Student: The target is a cupin domain-containing protein from Kordiimonadales.

Target sequence: MIGIEEIARKLQMEPHPEGGFYKRTYCSDVKLEGGKRGTASAIYFILPSGLQSRWHTTDGDELWFWHAGSPLDLLVANAEGKASKTIKLGNDFMGNEVLQFTVPARHWQAARCAGQNANDWTLVSCVVSPEFQFEGFVMAEEGWTPSL

Starting minibinder: GGEGEEDEARRERNRDMLDEIEEEIDKMMDKARNGKHKLDPEEKEELLRELQELKDEVKEVKEAGEFGDEVDKAEYRLFYLMVELNK

Predicted complex (target, then binder):
């Protein structure tokens, strides 16, 4: 099985502070009406098994697209940090996995690779629309989790 | 037009991203100095030093006007420090 670091080198990805690697692949030159913010931005993201990204929100919709590797647990909650659930992204679209999912703006999200082996990983794309901005990004404190 | 206009648009996007990074650095410094966090005094001082170093680097990259992978590196560093501030 090809390792996560070899994939990251091939795709020219940068380490992600929460683990794994990412690369911004698209920022739209088409702007929202009345402003300078682009209509979308996109990244590749690859996450190894054993890690979970920090819970966060954005002020745009975030679309997740599964590409390769193990299934991904996409953990979501509403804007109030309640009604949490897990969406499984993966290739088993005839079963209980989906190929893509949209997290609405200001809803909470986190992700973890659902692979069972230490060398497992999940490769996805994430598209934020309108484009990602730090101004609209909220990172949860370590250890914070939403409620049911 | 061709590659010249696309290069100019890319430089402008990169400059805008660096401006956002600078603004976020300032907000994080304010939170570290005056806000609520779980850092002990040594961790706080180190975070403030690293934020200042990143801010200085961002200014240098903006002045140079060449935006190879320096924008991506600055973004990574900012996220890393954000994780530390929100531990």
């Amino acid at each position: 099985m090809i390792g996560i670091e070899e994939i990251a080198r091939k795709l020219q990805m940068e380490p992600h502070p929460e683990g794994g690697f990412y690369k911004r692949t698209y920022c739209s030159d088409v702007k929202l009406e009345g402003g300078k913010r682009g209509t979308a931005s996109a990244i590749y993201f690859i996450l190894p098994s054993g890690l979970q990204s920090r819970w966060h929100t954005t002020d745009g919709d975030e679309l997740w697209f599964w590409h390769a590797g193990s299934p991904l647990d996409l953990l979501v909650a509403n804007a109030e940090g309640k009604a949490s659930k897990t969406i499984k992204l993966g290739n088993d679209f005839m079963g209980n996995e989906v190929l893509q999912f949209t997290v609405p703006a200001r809803h909470w999200q986190a992700a973890r690779c659902a692979g069972q082996n230490a060398n497992d990983w999940t490769l996805v794309s994430c598209v934020v629309s309108p484009e990602f901005q730090f101004e609209g990004f909220v990172m949860a404190e370590e250890g914070w989790t939403p409620s049911l | 037009g061709g590659e010249g206009e696309e290069d100019e648009a890319r430089r402008e996007r990169n400059r805008d991203m660096l401006d956002e990074i600078e603004e976020e650095i300032d907000k994080m410094m304010d939170k570290a100095r005056n806000g609520k966090h779980k850092l002990d005094p040594e961790e706080k001082e180190e975070l403030l030093r690293e934020l200042q170093e990143l801010k200085d680097e961002v200014k240098e990259v903006k002045e140079a006007g060449e935006f190879g992978d320096e924008v991506d590196k600055a973004e990574y560093r900012l996220f890393y420090l954000m994780v530390e501030l929100n531990k």

Tutor: All structures and outcomes here are computed, not measured, and real binding may differ.

Student: In the binder's third helix, Leu78 rests on target Phe134 and Tyr80 on target Pro17. Does L78R/Y80L make the binder stickier?

Tutor: No, it is predicted to be far less sticky, with no reliable placement on the target. A charge beside Phe134's nonpolar ring may be costly, though either mutation could be responsible.

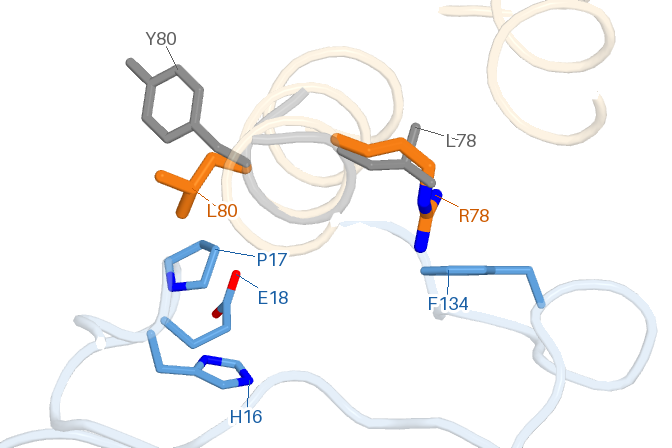
L78R/Y80L overlaid on the parent's pose near target Pro17 and Phe134, with old side chains gray, new ones orange and target residues blue. Only one of the repeated predictions is pictured each time, with dashes for its possible hydrogen bonds; the text follows the consensus of the predictions, so the two can differ.

Student: Binder Arg13 touches target Cys27 and pairs with Asp29. Binder Met82 covers target Phe134, Phe137 and Met139, while binder Lys87 grazes target Glu142. With R13I/M82V/K87H, gain, loss or no real change?

Tutor: A large predicted loss, and the placement is uncertain. Isoleucine cannot form the salt bridge, and valine may be too short for that hydrophobic patch.

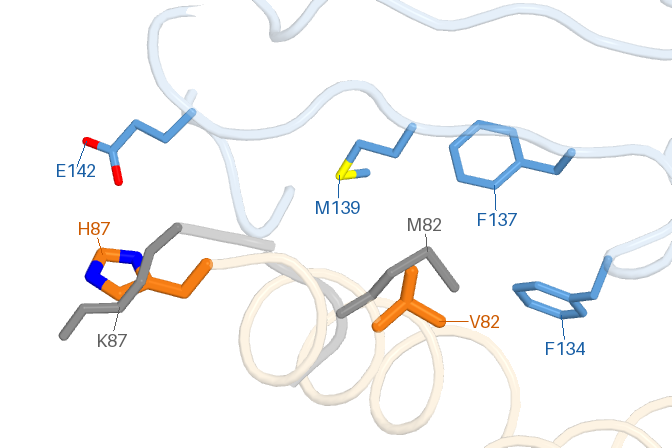
M82V/K87H beside target Phe134, Phe137, Met139 and Glu142.

Student: Binder Tyr76 lies along target Pro15, His16 and Pro17, and binder Val83 meets target Glu18 and Met139. True or false: Y76R/V83L would favor binding.

Tutor: True, as modelled, and this becomes the parent. Arg76 meets target Glu14 and Tyr22, Leu83 adds target Pro17, and binder Asp72 pairs with target Arg24. A positive charge near Glu14 and leucine's longer reach may both help.

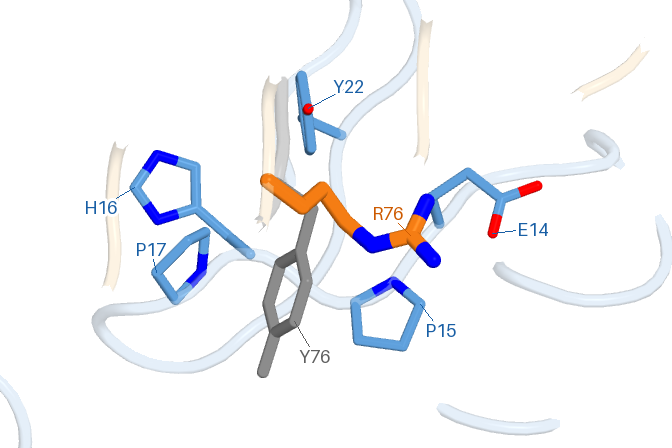
Y76R among target Glu14, Pro15, Pro17 and Tyr22.

Student: Binder Lys27 brushes target Glu135, and binder Glu75 pairs with target Arg24 and touches Phe134. Binder Phe79 now contacts target His16, Pro17, Glu18, Phe137 and Met139. Is K27A/E75W/F79I stickier?

Tutor: No, less sticky in the prediction. Trp75 lies against target Tyr22, Arg24 and Phe134 without the salt bridge, and Ile79 reaches only target Pro17 and Phe134. Both the charge pair and the broad ring are probably missed.

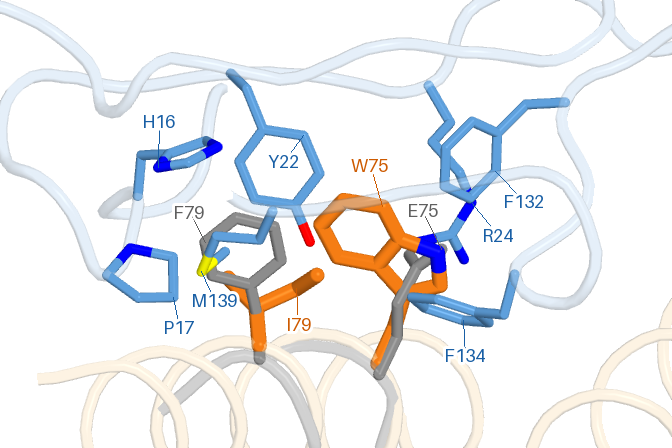
E75W/F79I near target Pro17, Tyr22, Arg24 and Phe134.

Student: Binder Met82 covers the hydrophobic patch. Binder Asn86 touches target Met139, and its backbone hydrogen-bonds to target Arg54 and Glu142. Gain, loss or neither for M82L/N86Y?

Tutor: No real change is expected. Leu82 loses target Phe134 but keeps Phe137 and Met139. Tyr86 adds target Glu141 and retains the backbone bonds, which presumably depend little on the side chain.

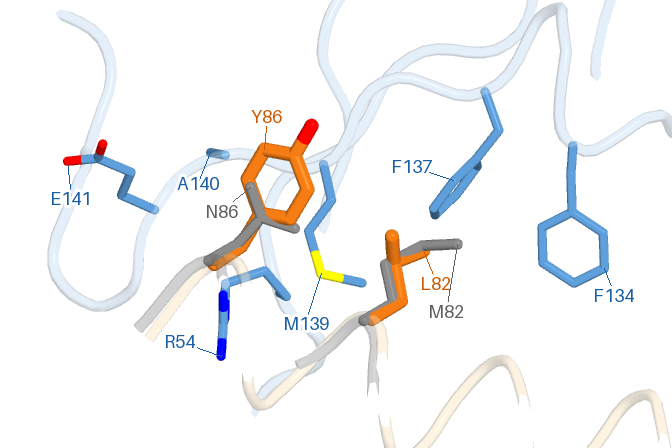
M82L/N86Y beside target Arg54, Phe137, Met139 and Glu141.

Student: Binder Glu24 leans on target Phe134, and binder Lys87 sits by target Glu142. True or false: E24N/K87E would favor binding.

Tutor: False; it is predicted to disfavor binding strongly. Asn24 still touches Phe134, but Glu87 brings its negative charge near Glu142, and binder Glu23 approaches target Glu135. Repulsion may outweigh a new salt bridge from binder Lys27 to Glu135.

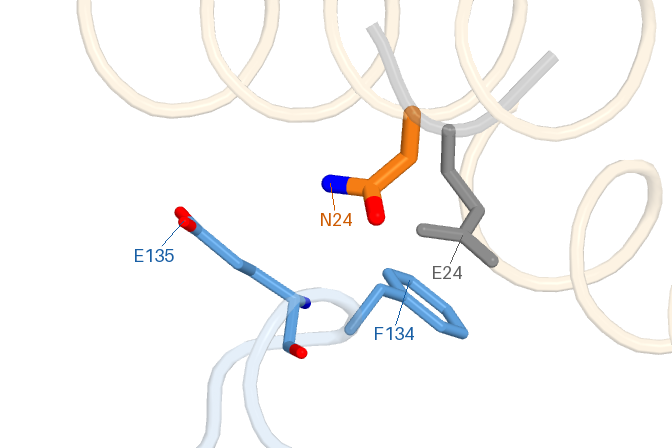
E24N beside target Phe134 and Glu135.

Student: Binder loop residue Lys38 pairs with target Glu141. Binder Phe79 and Leu83 both touch target Pro17, Glu18 and Met139. Does K38Y/F79M/L83F add stickiness?

Tutor: No, the modelled binder is less sticky. Tyr38 touches Glu141 without the salt bridge, and Met79 meets only target Pro17 and Phe134. Phe83 adds target His16 and Arg54, apparently without compensating.

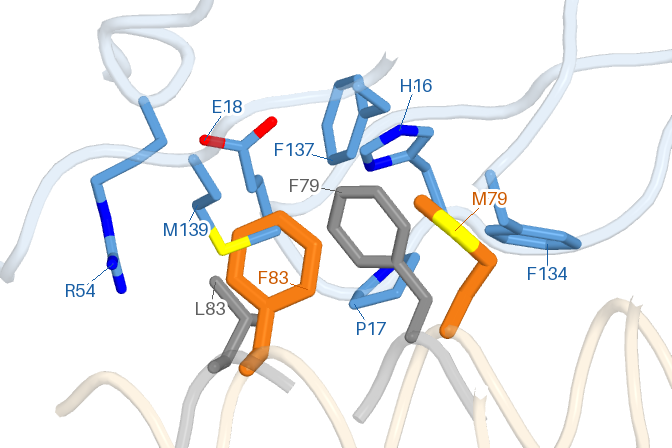
F79M/L83F among target His16, Pro17, Arg54 and Phe134.

Student: Binder Arg76 meets target Glu14 and Tyr22, binder Tyr80 meets target Pro17, and binder Met82 covers the patch. Gain, loss or neither for R76Y/Y80K/M82F?

Tutor: A large computed loss. Tyr76 returns to target Pro15 and Pro17, Lys80 keeps Pro17, and Phe82 loses target Met139. Binder Glu20 loses its hydrogen bond to target Phe134, and binder Asp72 its salt bridge, suggesting a wider disturbance.

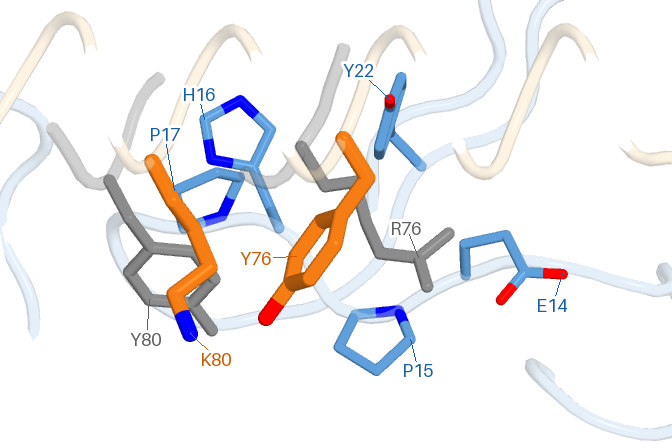
R76Y/Y80K near target Glu14, Pro15, Pro17 and Tyr22.

Student: Binder Glu75 pairs with target Arg24, binder Leu83 touches target Pro17, Glu18 and Met139, and binder Lys87 skims target Glu142. True or false: E75L/L83I/K87A would favor binding.

Tutor: False; predicted binding is far worse, with no dependable arrangement. Removing Arg24's acidic partner is a plausible cause, but it isn't isolated.

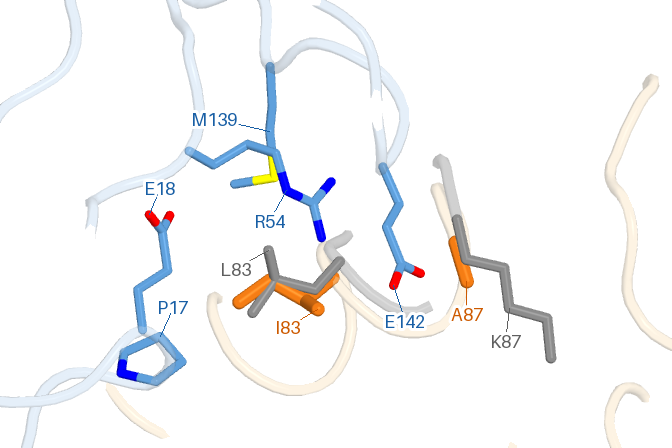
L83I/K87A near target Pro17, Glu18, Met139 and Glu142.

Student: Binder Tyr80 and Leu83 share target Pro17. Is Y80F/L83A stickier?

Tutor: No, about equally sticky by prediction. Phe80 keeps Pro17, while Ala83 only brushes target Pro17, Arg54 and Met139. Binder Phe79 shifts toward target Phe132 and Phe134, perhaps offsetting the smaller side chain.

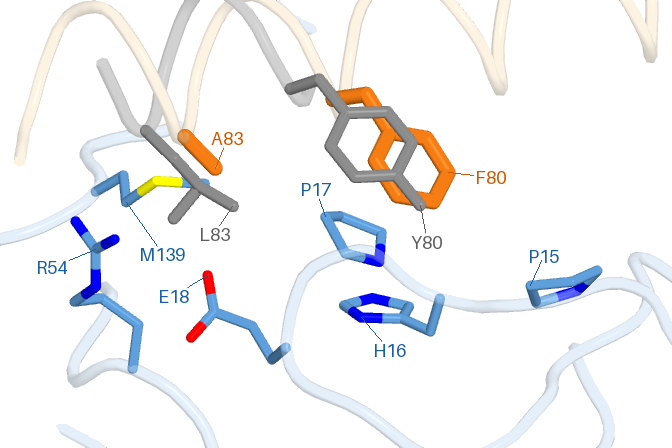
Y80F/L83A beside target Pro17, Arg54 and Met139.

Student: Binder Glu20, in the first helix, touches target Gln133 and hydrogen-bonds to Phe134's backbone. Binder Glu75 pairs with target Arg24. Gain, loss or neither for E20R/E75A?

Tutor: A large predicted loss, leaving no trustworthy placement. Arginine cannot accept a hydrogen bond as glutamate does, and alanine cannot form a salt bridge, so two anchors may disappear together.

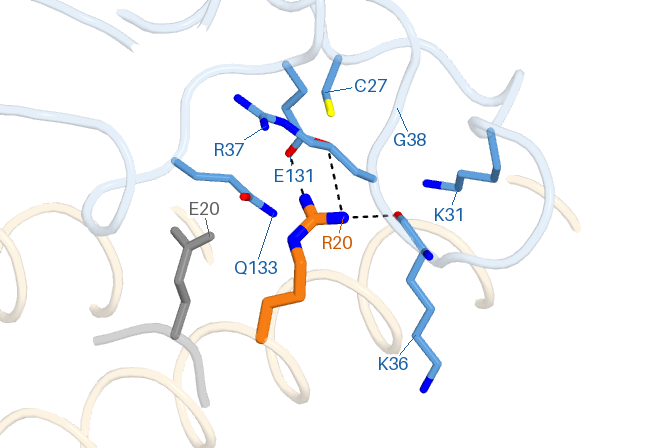
E20R near target Lys36, Glu131 and Gln133.

Student: Binder Glu20 bonds to target Phe134, binder Arg76 meets target Glu14 and Tyr22, and binder Lys87 grazes target Glu142. True or false: E20D/R76H/K87R would favor binding.

Tutor: True in the prediction, so this is the new parent. Asp20 hydrogen-bonds to the backbones of target Phe134 and Glu135, despite Glu135's like charge. His76 bonds to target Pro15's backbone, and Arg87 still grazes Glu142. The shorter acid may fit this loop better, though the credit can't be divided.

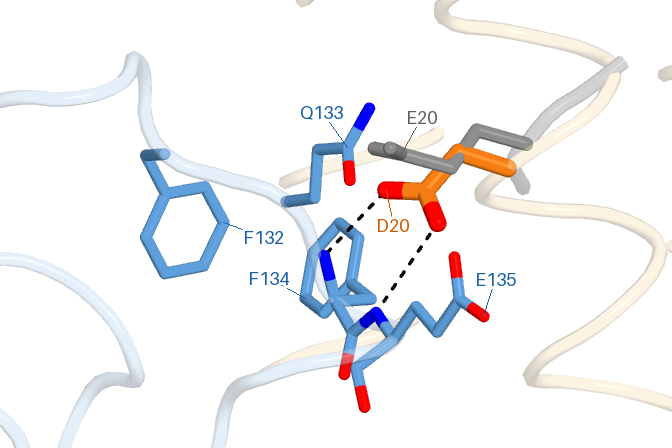
E20D beside target Gln133, Phe134 and Glu135.

Student: Binder His76 bonds to target Pro15 and touches Pro17. Binder Phe79 now contacts target Pro17, Phe132, Phe134 and Phe137. Does H76R/F79Y make it stickier?

Tutor: Yes, predicted stickier, and it becomes the parent. Arg76 regains target Glu14 and Tyr22. Tyr79 contacts target His16, Pro17, Phe137 and Met139 and hydrogen-bonds to Glu18. Tyrosine probably suits this spot by combining a ring with a hydroxyl.

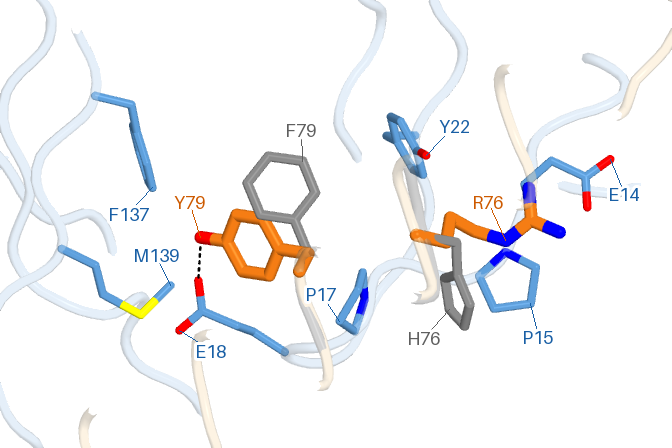
H76R/F79Y among target Glu14, Glu18, Tyr22 and Phe137.

Student: Binder Glu24 and Met82 touch target Phe134, and binder Asn86 bonds through its backbone to target Arg54 and Glu142. Gain, loss or neither for E24Q/M82K/N86Q?

Tutor: A modelled loss. Gln24 keeps Phe134, and Gln86 adds a hydrogen bond to target Met139's backbone. Lys82 loses Phe134, but so did the tolerated leucine, making its charge against target Phe137 and Met139 the likelier problem.

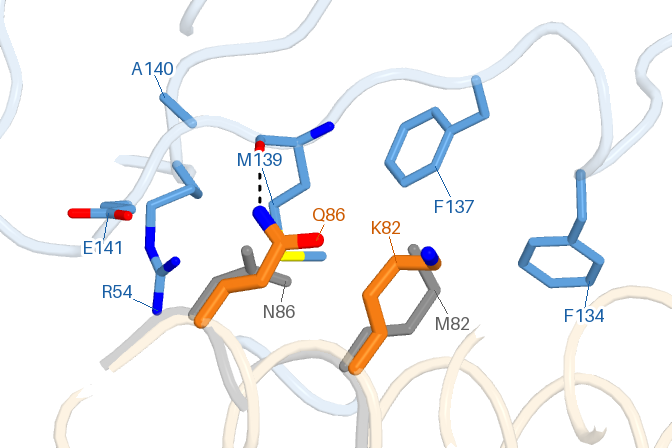
M82K/N86Q near target Arg54, Phe134, Phe137 and Met139.

Student: Binder Ala9 and Lys27 lightly touch target Asp29 and Glu135, respectively. True or false: A9G/K27R would favor binding.

Tutor: False; predicted binding is essentially unaffected. Gly9 still skims Asp29, and Arg27 settles against Glu135. Both positions seem peripheral.

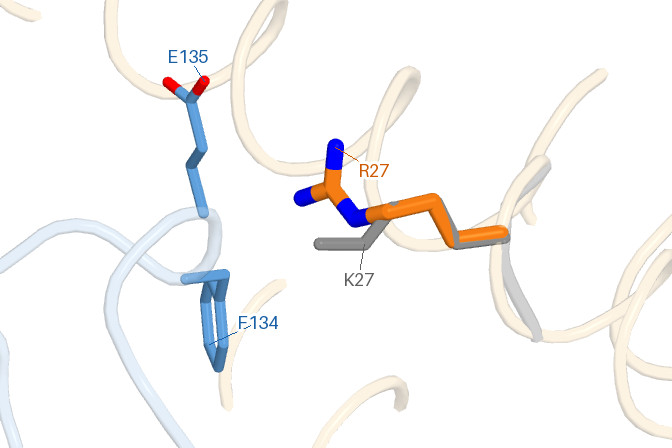
K27R beside target Phe134 and Glu135.

Student: Binder Asp16 brushes target Lys36, and binder Glu24 rests on target Phe134. Is D16E/E24M stickier?

Tutor: No, about equally sticky as computed. Glu16 touches Lys36 and pairs with target Lys31, while Met24 keeps Phe134. The contacts don't explain why the added salt bridge brings no gain.

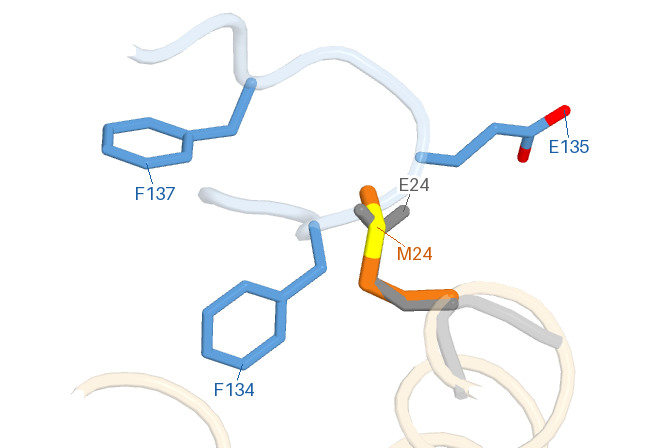
E24M near target Phe134, Glu135 and Phe137.

Student: Binder Ala9 skims target Asp29, and binder Tyr80 lies on target Pro17. Gain, loss or neither for A9K/Y80T?

Tutor: No real change is predicted. Lys9 contacts Asp29 more fully, and Thr80 only grazes Pro17. The ring at 80 seems dispensable, unless the two effects cancel.

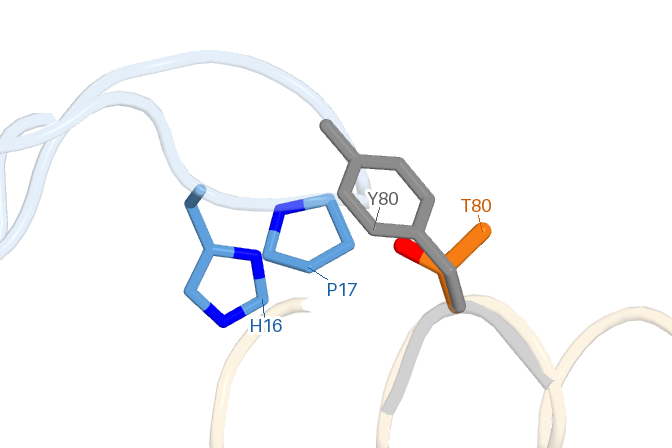
Y80T beside target His16 and Pro17.

Student: Binder Asp20 bonds to the backbone of target Phe134 and Glu135, and binder Tyr80 and Leu83 touch target Pro17. True or false: D20R/Y80K/L83V would favor binding.

Tutor: False; it is expected to disfavor binding strongly. Arg20 touches only target Gln133, and binder Ile21 leaves Phe134. Lys80 keeps Pro17, but Val83 loses it. The missing backbone bonds are my main suspect.

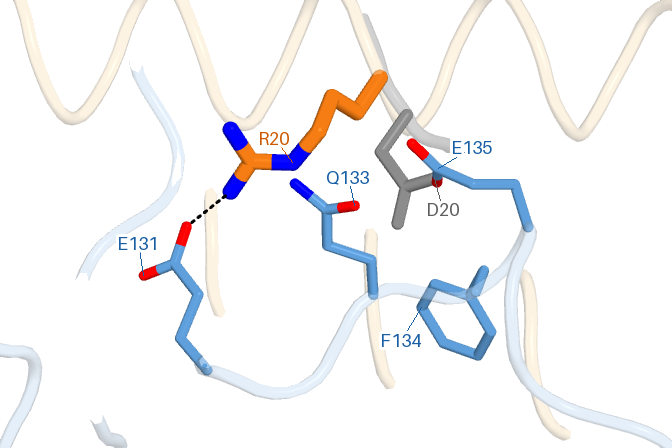
D20R near target Gln133, Phe134 and Glu135.

Student: Binder Asp20 holds that same loop, and binder Leu83 touches target Pro17, Glu18 and Met139. Is D20N/L83F stickier?

Tutor: No, far less sticky in the prediction. Asn20 loses the backbone bonds and merely brushes target Gln133. Phe83 adds target Arg54, but binder Tyr79 loses Glu18. Position 20 may need its charge, or the bulky ring may displace Tyr79.

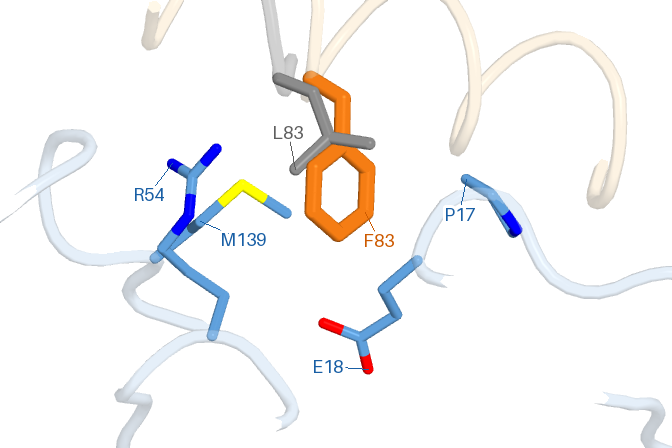
L83F among target Pro17, Glu18, Arg54 and Met139.

Student: Which design is best overall?

Tutor: The one carrying E20D/Y76R/F79Y/V83L/K87R. It is predicted to bind far better than the start, with a confidently modelled interface.

Final sequence: GGEGEEDEARRERNRDMLDDIEEEIDKMMDKARNGKHKLDPEEKEELLRELQELKDEVKEVKEAGEFGDEVDKAERRLYYLMLELNR

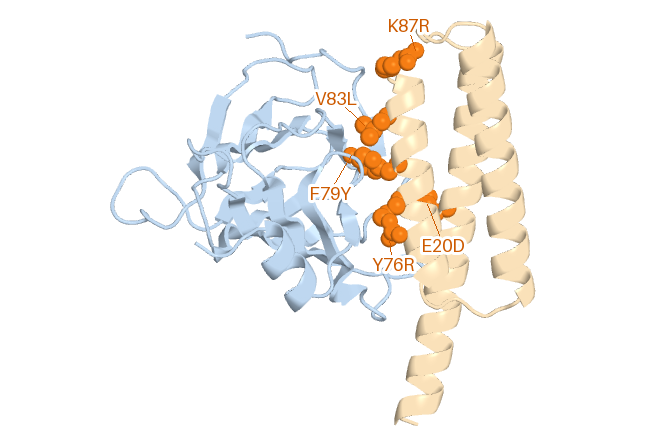
The final complex, with the target pale blue, the binder pale orange and side chains that differ from the start as orange spheres.

Student: What does this target want from a binder?

Tutor: The mutations came in groups, so individual roles are inferred. The predictions favor an acid at binder position 20, with aspartate in the best design, bonding to the backbone of target Phe134 and Glu135. They also favor binder Glu75 and Asp72 paired with target Arg24, and binder Arg76 by target Glu14 and Tyr22.

In the center, they favor an aromatic residue at binder position 79, with tyrosine able to bond to target Glu18. Binder Ile21, Leu78 and methionine or leucine at 82 supply nonpolar cover for target Phe134, Phe137 and Met139. Leucine suits binder position 83, though alanine is tolerated. Binder position 86 works mainly through its backbone, and positions 9, 16 and 27 appear flexible.

The predictions argue against losing the acids at binder positions 20 and 75, placing a charge at 78 or 82, or removing the ring at 79. Phenylalanine at 83, lysine at 80 and an acid at 87, beside target Glu142, also appear only in designs predicted to bind worse.